Substitutions in an antibody Fv designed against ribosomal protein bL21

The target was large ribosomal subunit protein bL21 from the Patescibacteria group: MKNFAVVRLAGKQHLVSEDDTLVVDGQLASANDTITLSEVLLLVRGDNCQVGTPLVGGASVQAKILSSGKGVKIDVSKFKAKSRYRRKMGFRPIKTTLKIGKIDSQ

The starting Fv, numbered sequentially along each chain, was: VH: QVQLVQSGAEVKKPGSSVKVSCKASGGFPSSDKFSWVRQAPGQGLEYLGEVIHGFDEINYNKKFKGRVTITADKSTSTAYMELSSLRSEDTAVYYCARLLARIRLGDPAEEYWGQGTMVTVSS VL: DVVMTQSPLSLPVTLGQPASISCRSSQSLVDGIGVSHLNWFQQRPGQSPRRLIYKGSNRASGVPDRFSGSGSGTDFTLKISRVEAEDVGVYYCMQDLQTPYTFGQGTKLEIK

Predicted starting complex, target first:
């Protein structure tokens, strides 16, 4: 229960522990896919701390995609005269929600 | 090299239970999906459930209403499926399957199947 | 439960000719990013099933490129561009978007 890691994912660093839910920008995989996050920058297991140079060799973080899709839609109803505004401004970044599983080393 | 070796054929009486084992070579990865599927003689495939051991998540087919229990022993790299309150319509070949977790999004799916275990339920 | 309906259920084919199998789901298999959760499996006589296609159109590892999957939403097709003797068997579509995952009835492919 004391395992933590810092992973590089989708261009950002994230501090995670087992059983966390994490929301990241971008598309990683589709719903129900499992992936192994291998870019581990820091690993803490109990009293042991391993700092990557730049990565902690042999470390990985297991993740499952809970959902992936466009984020919250911006309501532009006040701009009735610009119906095409929603199409031009309808870009919503992909958000991916991950469940963090086991944090492995070695 | 990944292999799944299942336990041998069984003959059971109605009302009893059967427990089929599936031993994985090459370890028991916590993010791989392990699935159980059955096939009655001359019939199609039927999904029983799946597990991803690193997440302690087990998805059961509700048709079986708790008659199926999926477990694992990581020390022996062996998954188990137990089906209780057996009926004659449970006569089938029972398969385990392992879908490997991908490291990169573009990696093709790799999946391995056990050889199947014939379970015959007769009085 | 999502109902998966295949057609035809029996498909005799001449060696070297194309084959096509349809699968229809009772509800959309498309997720929030446009991925179809539709799979195709092959089962050769006396063997365990083998995944051929996942996510609608992606070939699994080791699957020859004569196999292709297409379709979206509720209508999907498996095609074999040139049937070989080793392609004899039963083909199943399967959805894995919504629990319980469900299979089609199967299509038995035979050489004429």
């Amino acid at each position: 229960m004391k395992n933590f890691a810092v992973v590089r994912l989708a261009g950002k660093q994230h501090l995670v522990s087992e059983d966390d839910t994490l929301v990241v920008d971008g598309q990683l995989a589709s719903a129900n896919d499992t992936i192994t996050l291998s870019e581990v920058l820091l690993l803490v297991r109990g009293d042991n701390c391993q700092v990557g140079t730049p990565l902690v060799g042999g470390a990985s973080v297991q993740a499952k995609i809970l959902s992936s899709g466009k984020g919250v839609k911006i309501d532009v109803s006040k701009f009735k005269a610009k119906s095409r505004y929603r199409r031009k401004m309808g870009f919503r970044p992909i958000k991916t929600t991950l469940k963090i599983g086991k944090i492995d080393s070695q | 090299q990944v292999q799944l070796v299942q336990s041998g054929a069984e003959v059971k009486k109605p009302g009893s239970s059967v427990k089929v084992s599936c031993k994985a070579s090459g370890g028991f990865p916590s993010s791989d999906k392990f699935s159980w599927v059955r096939q009655a003689p001359g019939q199609g495939l039927e999904y029983l459930g799946e597990v991803i051991h690193g997440f302690d998540e087990i998805n059961y087919n509700k048709k079986f209403k708790g008659r199926v229990t999926i477990t694992a022993d990581k020390s022996t790299s062996t998954a188990y499926m137990e089906l209780s309150s057996l009926r004659s319509e449970d006569t089938a070949v029972y398969y385990c399957a392992r879908l490997l977790a991908r490291i990169r999004l573009g990696d093709p799916a790799e999946e391995y199947w056990g050889q199947g275990t014939m379970v015959t339920v007769s009085s | 439960d999502v109902v998966m309906t295949q057609s035809p259920l029996s498909l005799p084919v001449t060696l070297g000719q194309p084959a096509s199998i349809s699968c229809r789901s009772s509800q959309s298999l498309v997720d929030g990013i446009g991925v179809s959760h539709l799979n195709w499996f092959q089962q050769r006589p006396g063997q365990s099933p083998r995944r051929l296609i996942y996510k609608g159109s992606n070939r699994a590892s080791g699957v020859p490129d004569r196999f292709s999957g297409s379709g979206s939403g509720t209508d999907f097709t498996l095609k074999i561009s040139r049937v070989e003797a080793e392609d004899v068997g039963v083909y199943y579509c399967m959805q894995d978007l919504q629990t319980p995952y469900t299979f089609g009835q199967g299509t038995k492919l035979e050489i004429k």

All structures and binding outcomes described here were computational predictions, and none was measured experimentally.

Trial 1 introduced light-chain G32L in CDR-L1 and gave a predicted loss. The glycine had only grazed target S68 and G69, and with leucine the Fv could not be placed reliably on the target. The loop may have needed glycine's small size or backbone freedom.

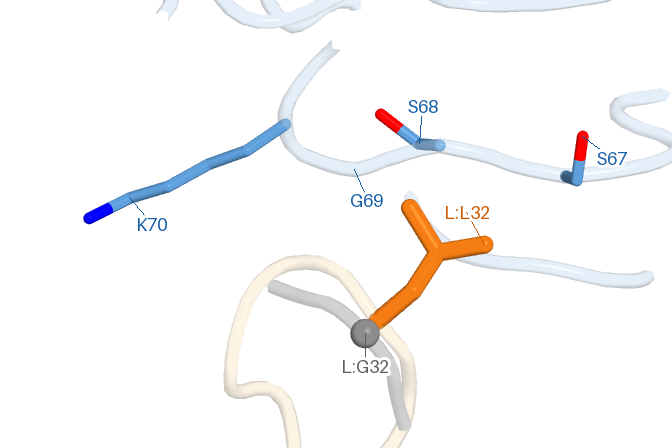
Light-chain G32L is overlaid on the earlier pose near target S67, S68, G69 and K70, with the old side chain gray, the new one orange and target residues blue. These views use one predicted model apiece and draw its polar contacts as dashes; the text counts only contacts that most of the models share.

Trial 2 combined heavy-chain S30N and K33L in CDR-H1 with light-chain I33M in CDR-L1, producing a poorer predicted binder. Heavy-chain S30 had lain at the margin of target Q62, K102 and D104, and heavy-chain K33 had hydrogen-bonded to the backbone of target N32. Light-chain I33 had rested against target Q27, S30, S68 and I94. A leucine side chain cannot donate lysine's hydrogen bond, but the variant's binding mode was uncertain and no single substitution could be blamed.

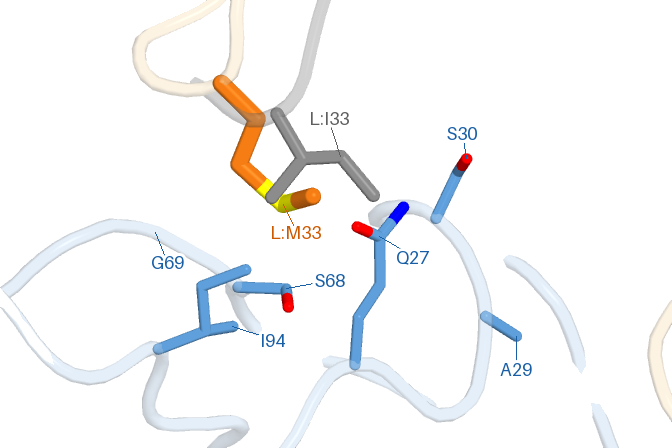
Light-chain I33M is shown with target Q27, A29, S30, S68, G69 and I94.

In trial 3, heavy-chain G54P in CDR-H2 was predicted to destabilize the complex. The glycine had made only glancing contact with target G101 and K102, and the variant had no dependable orientation. Proline restricts the backbone and removes its amide hydrogen, either of which could have disturbed this loop.

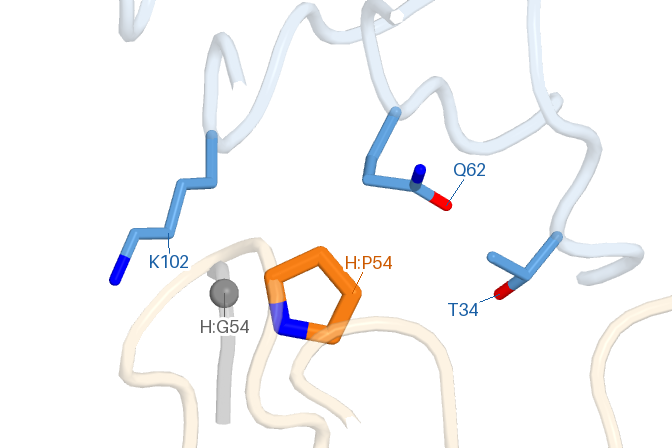
Heavy-chain G54P is shown with target T34, Q62 and K102.

Trial 4 made heavy-chain E57R in CDR-H2, heavy-chain R102K in CDR-H3 and light-chain I33V, for a predicted loss. Heavy-chain E57 and R102 had formed salt bridges with target K64 and D33, respectively, and no trustworthy complex emerged to show what replaced them. Putting a positive charge beside target K64 was a plausible cause, although the shorter side chains at the other positions may also have mattered.

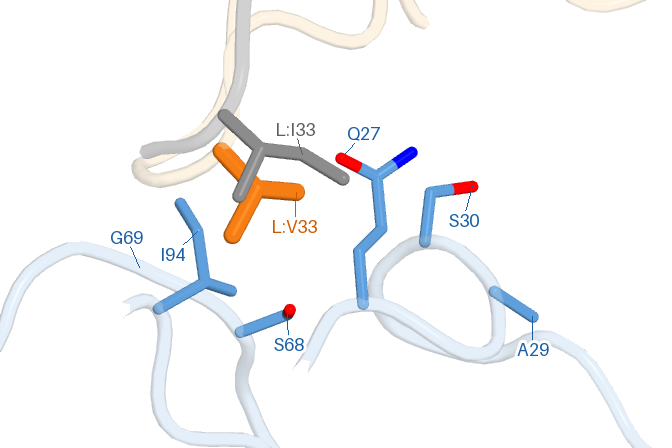
Light-chain I33V is overlaid on the earlier pose with target Q27, A29, S30, S68, G69 and I94.

Trial 5, heavy-chain S31N in CDR-H1, left predicted binding about unchanged. Asparagine kept the serine's backbone hydrogen bond to target T34 and its packing and hydrogen bonding with Q62. It added packing against target T34 and hydrogen bonds to T36 and the I35 backbone, while the backbone of light-chain L97 bonded to target N32. The extra contacts brought no evident benefit, perhaps because polar groups must give up water to make them. The starting Fv remained the best design so far.

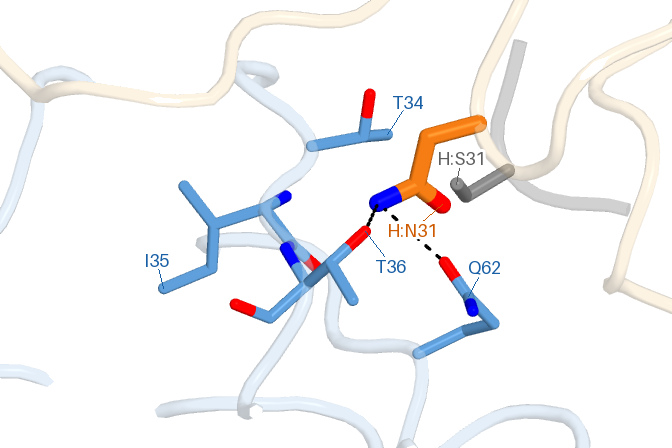
Heavy-chain S31N is shown with target T34, I35, T36 and Q62.

Trial 6 introduced heavy-chain P29Q in CDR-H1 and gave a predicted gain. Proline had made no persistent target contact, whereas the glutamine hydrogen-bonded to Q62 on a target strand. Heavy-chain S31, E57 and A101 gained packing against target T34, K64 and I35, respectively, and heavy-chain K74 no longer lay near the like charge of target K102. These changes apparently outweighed losing the heavy-chain R102 salt bridge and the contact between heavy-chain F55 and target Q62. Both the new bond and a less constrained loop may have helped, and P29Q was carried forward.

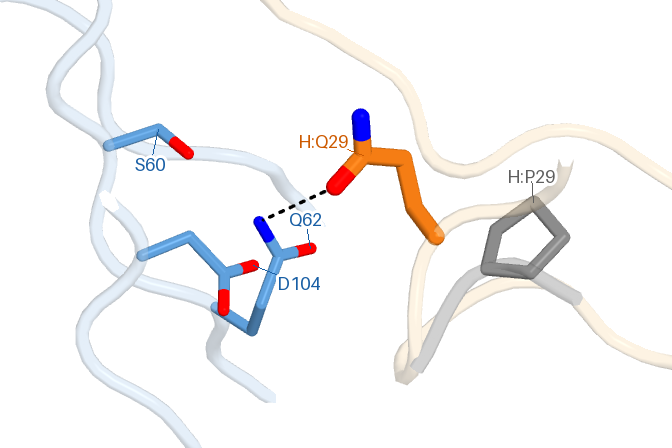
Heavy-chain P29Q is shown with target S60, Q62 and D104.

In trial 7, heavy-chain L105P in CDR-H3 made a much poorer predicted binder than the best design so far. Leucine had rested against target I35, whereas proline met L28 instead. Light-chain I33 also moved from target L28 and A29 to Q27. The shorter, more rigid residue probably gave up useful hydrophobic contact, and it was not kept.

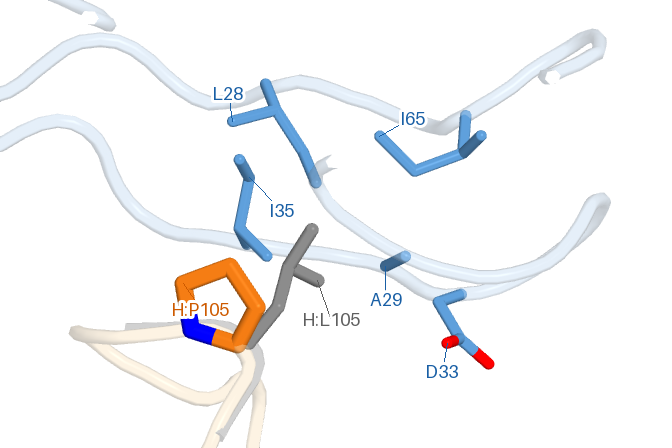
Heavy-chain L105P is shown with target L28, A29, D33, I35 and I65.

Trial 8 combined heavy-chain K33R in CDR-H1 with R102P and I103Q in CDR-H3, and the result was a large predicted gain. Arginine preserved the hydrogen bond to the target N32 backbone. Proline kept the backbone-to-backbone bond with target T36, though not that with T34. Where isoleucine had only brushed target I35, T36 and S38, glutamine hydrogen-bonded to S38, a natural partner for its amide.

Elsewhere, heavy-chain S30 gained packing against target Q62 and a hydrogen bond to D104, and the heavy-chain H53 backbone bonded to target K102. Heavy-chain Q29 lost its bond to target Q62, and heavy-chain S31 lost its contacts with target T34. This trial could not apportion the credit, and all three substitutions were carried forward.

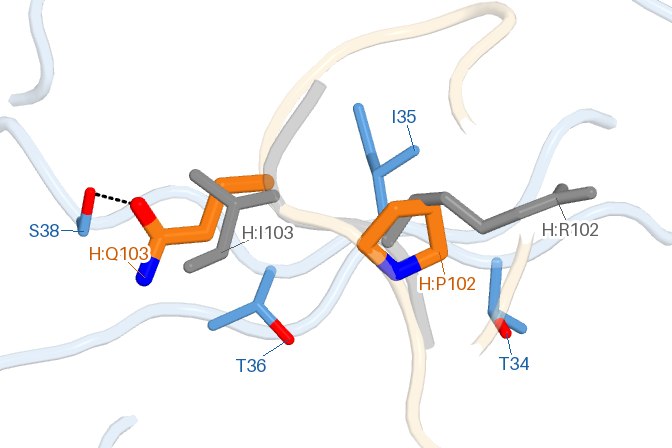
Heavy-chain R102P and I103Q are shown with target T34, I35, T36 and S38.

Trial 9 applied heavy-chain L105P to this new background, where it was predicted to destabilize the complex. Leucine had by now settled against target Q27, A29, I35 and I65, while proline made no lasting contact. The heavy-chain H53 bond to target K102 disappeared, and light-chain I33 again traded target L28 and A29 for Q27. This largely nonpolar patch seemed to need leucine's reach.

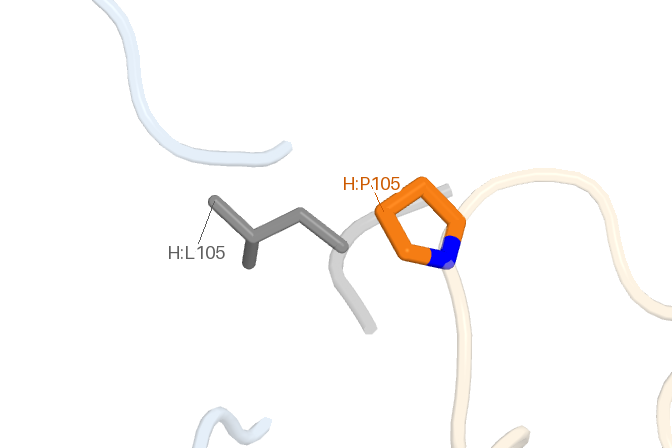
Heavy-chain L105P is shown with the old binder overlaid on the new pose and no target residue close enough to draw.

Trial 10 brought together heavy-chain S31A, L105P and A109S and yielded a predicted loss. Heavy-chain S31 had been only lightly in touch with target T36 and Q62, whereas alanine packed against Q62 and bonded through its backbone to T34 and Q62. Proline retained target I35 and I65 but lost Q27 and A29. Position 109 in CDR-H3 had no stable contact with either residue in place. Heavy-chain H53 and G54 lost their backbone bonds to target K102, which may have contributed alongside the reduced packing at position 105.

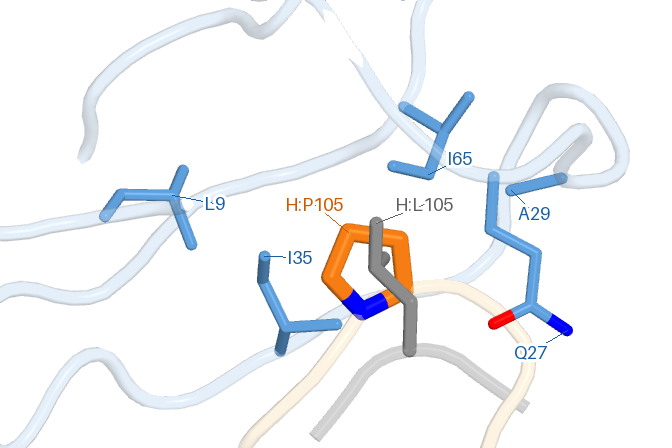
Heavy-chain L105P is shown with target L9, Q27, A29, I35 and I65.

In trial 11, heavy-chain S31A alone produced a poorer predicted binder. Alanine packed against target T34 and Q62, a closer contact than serine had made. However, heavy-chain S30 lost its bond to target D104, and heavy-chain H53 and G54 again lost theirs to target K102. Since asparagine had been tolerated in the starting Fv, a polar side chain here may have helped position the neighboring loops.

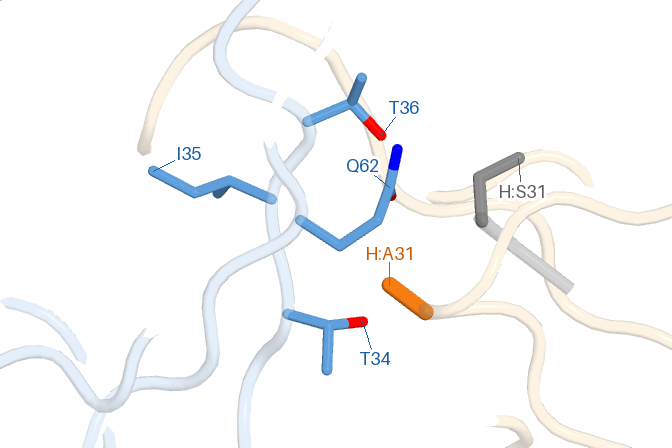
Heavy-chain S31A is shown with target T34, I35, T36 and Q62.

Trial 12 made heavy-chain S30R, R33P and L105D, which together were predicted to destabilize the complex greatly. The serine had packed against target Q62 and K102 and bonded to D104, the arginine had bonded to the target N32 backbone, and the leucine had covered the patch around target I35 and I65. The variant could not be positioned with confidence. Crowding at position 30, loss of a donor at 33 and a charge facing nonpolar residues at 105 were all possible causes.

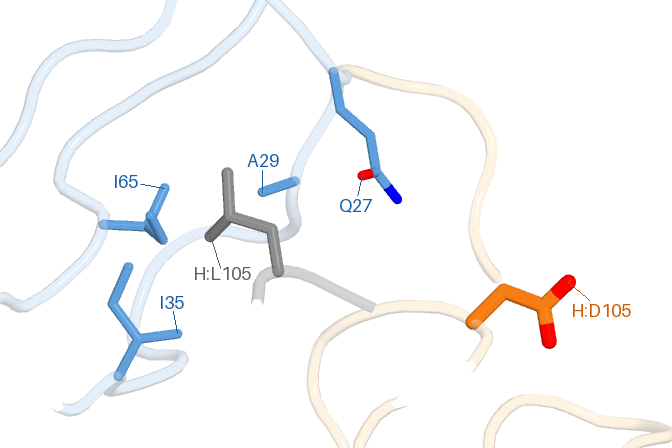
Heavy-chain L105D is overlaid on the earlier pose with target Q27, A29, I35 and I65.

Trial 13 combined heavy-chain R33H, G54E and A101W, for a large predicted loss. Histidine lost the bond to target N32, and tryptophan in CDR-H3 lost alanine's packing against target T34 and I35. Glutamate kept the backbone bond with target K102 and added contact with Q62. The Fv shifted, bringing light-chain D31 onto target A31 and taking heavy-chain S30 off target K102 and D104. Tryptophan may have been too large for alanine's place, but it was not tested alone.

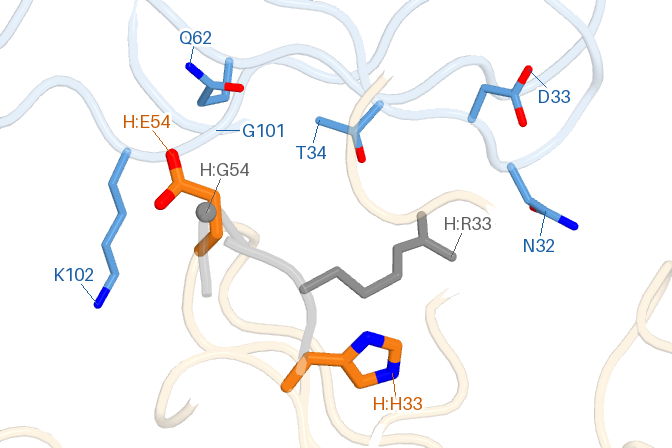
Heavy-chain G54E and R33H are shown with target N32, D33, T34, Q62, G101 and K102.

In trial 14, heavy-chain E111M in CDR-H3 gave a better predicted binder than the best design so far, still that of trial 8. Neither residue contacted the target consistently, so direct contacts did not explain the result. Heavy-chain S31 gained hydrogen bonds with target T34, I35 and Q62, while heavy-chain S30 and F55 lost packing against target K102 and I100, respectively. An indirect effect on loop shape or charge was possible. E111M was carried forward.

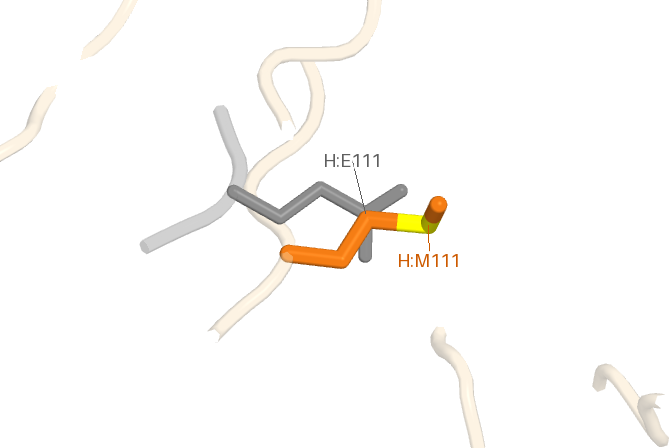
Heavy-chain E111M is shown with no target residue close enough to draw.

Trial 15, the reversion heavy-chain Q103I, resulted in a large predicted loss. Isoleucine could not replace glutamine's hydrogen bond to target S38 and found no stable contact of its own. Heavy-chain S31 lost its newly gained bonds, although heavy-chain R33 added bonds to target N32 and T34. By undoing only one part of trial 8, this trial indicated that glutamine mattered in its own right, at least in this background, and Q103 was retained.

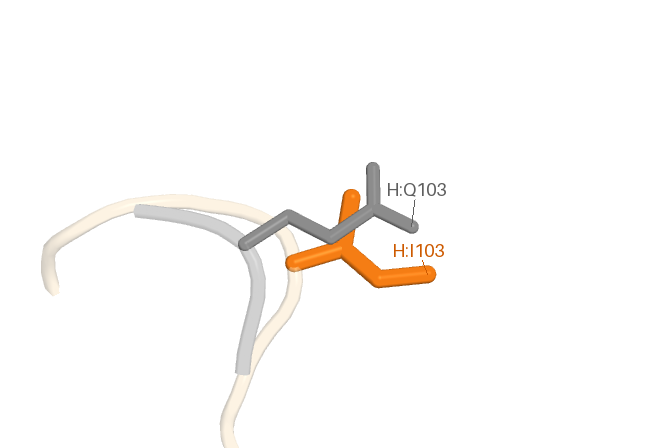
Heavy-chain Q103I is shown with the old binder overlaid on the new pose and no target residue close enough to draw.

The best design overall came from trial 14 and carried heavy-chain P29Q, K33R, R102P, I103Q and E111M with an unchanged light chain. It was a much better predicted binder than the starting Fv, and its interface was modelled with confidence.

Its sequence was: VH: QVQLVQSGAEVKKPGSSVKVSCKASGGFQSSDRFSWVRQAPGQGLEYLGEVIHGFDEINYNKKFKGRVTITADKSTSTAYMELSSLRSEDTAVYYCARLLAPQRLGDPAEMYWGQGTMVTVSS VL: DVVMTQSPLSLPVTLGQPASISCRSSQSLVDGIGVSHLNWFQQRPGQSPRRLIYKGSNRASGVPDRFSGSGSGTDFTLKISRVEAEDVGVYYCMQDLQTPYTFGQGTKLEIK

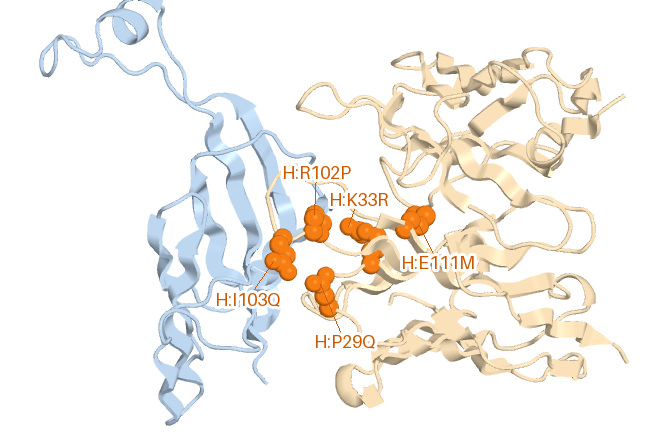
The final complex is shown with the target pale blue, the binder pale orange and the side chains that differ from the start as orange spheres.

The predictions favored a binder that hydrogen-bonded along the target's strands and covered the nonpolar surface beside them. In heavy-chain CDR-H3, this meant a small A101 against target T34 and I35, the P102 backbone paired with target T36, a polar Q103 reaching target S38 and a hydrophobic L105 on target I35 and I65. Single substitutions supported the last two most directly. In heavy-chain CDR-H1, the small polar S30 and S31 engaged target D104, Q62, T34 and I35, while a long donor at position 33 reached the target N32 backbone. Heavy-chain Q29 and M111 were also favored, though neither held a steady contact in the final complex.

Heavy-chain CDR-H2 paired the G54 backbone with target K102, laid the aromatic F55 across target Q62, A63, K64, K99 and G101, and set the acidic D56 and E57 against target K102 and K64. Light-chain I33 covered target L28, A29 and S68, with light-chain D31 and K55 meeting target S30 and D33.

The predictions disfavored proline at heavy-chain 54 or 105, alanine at heavy-chain 31, isoleucine at heavy-chain 103 and leucine at light-chain 32. On the weaker evidence of combined substitutions, they also argued against a positive charge at heavy-chain 57, a negative charge at 105, bulky residues at 30 or 101, and loss of the long donor at 33.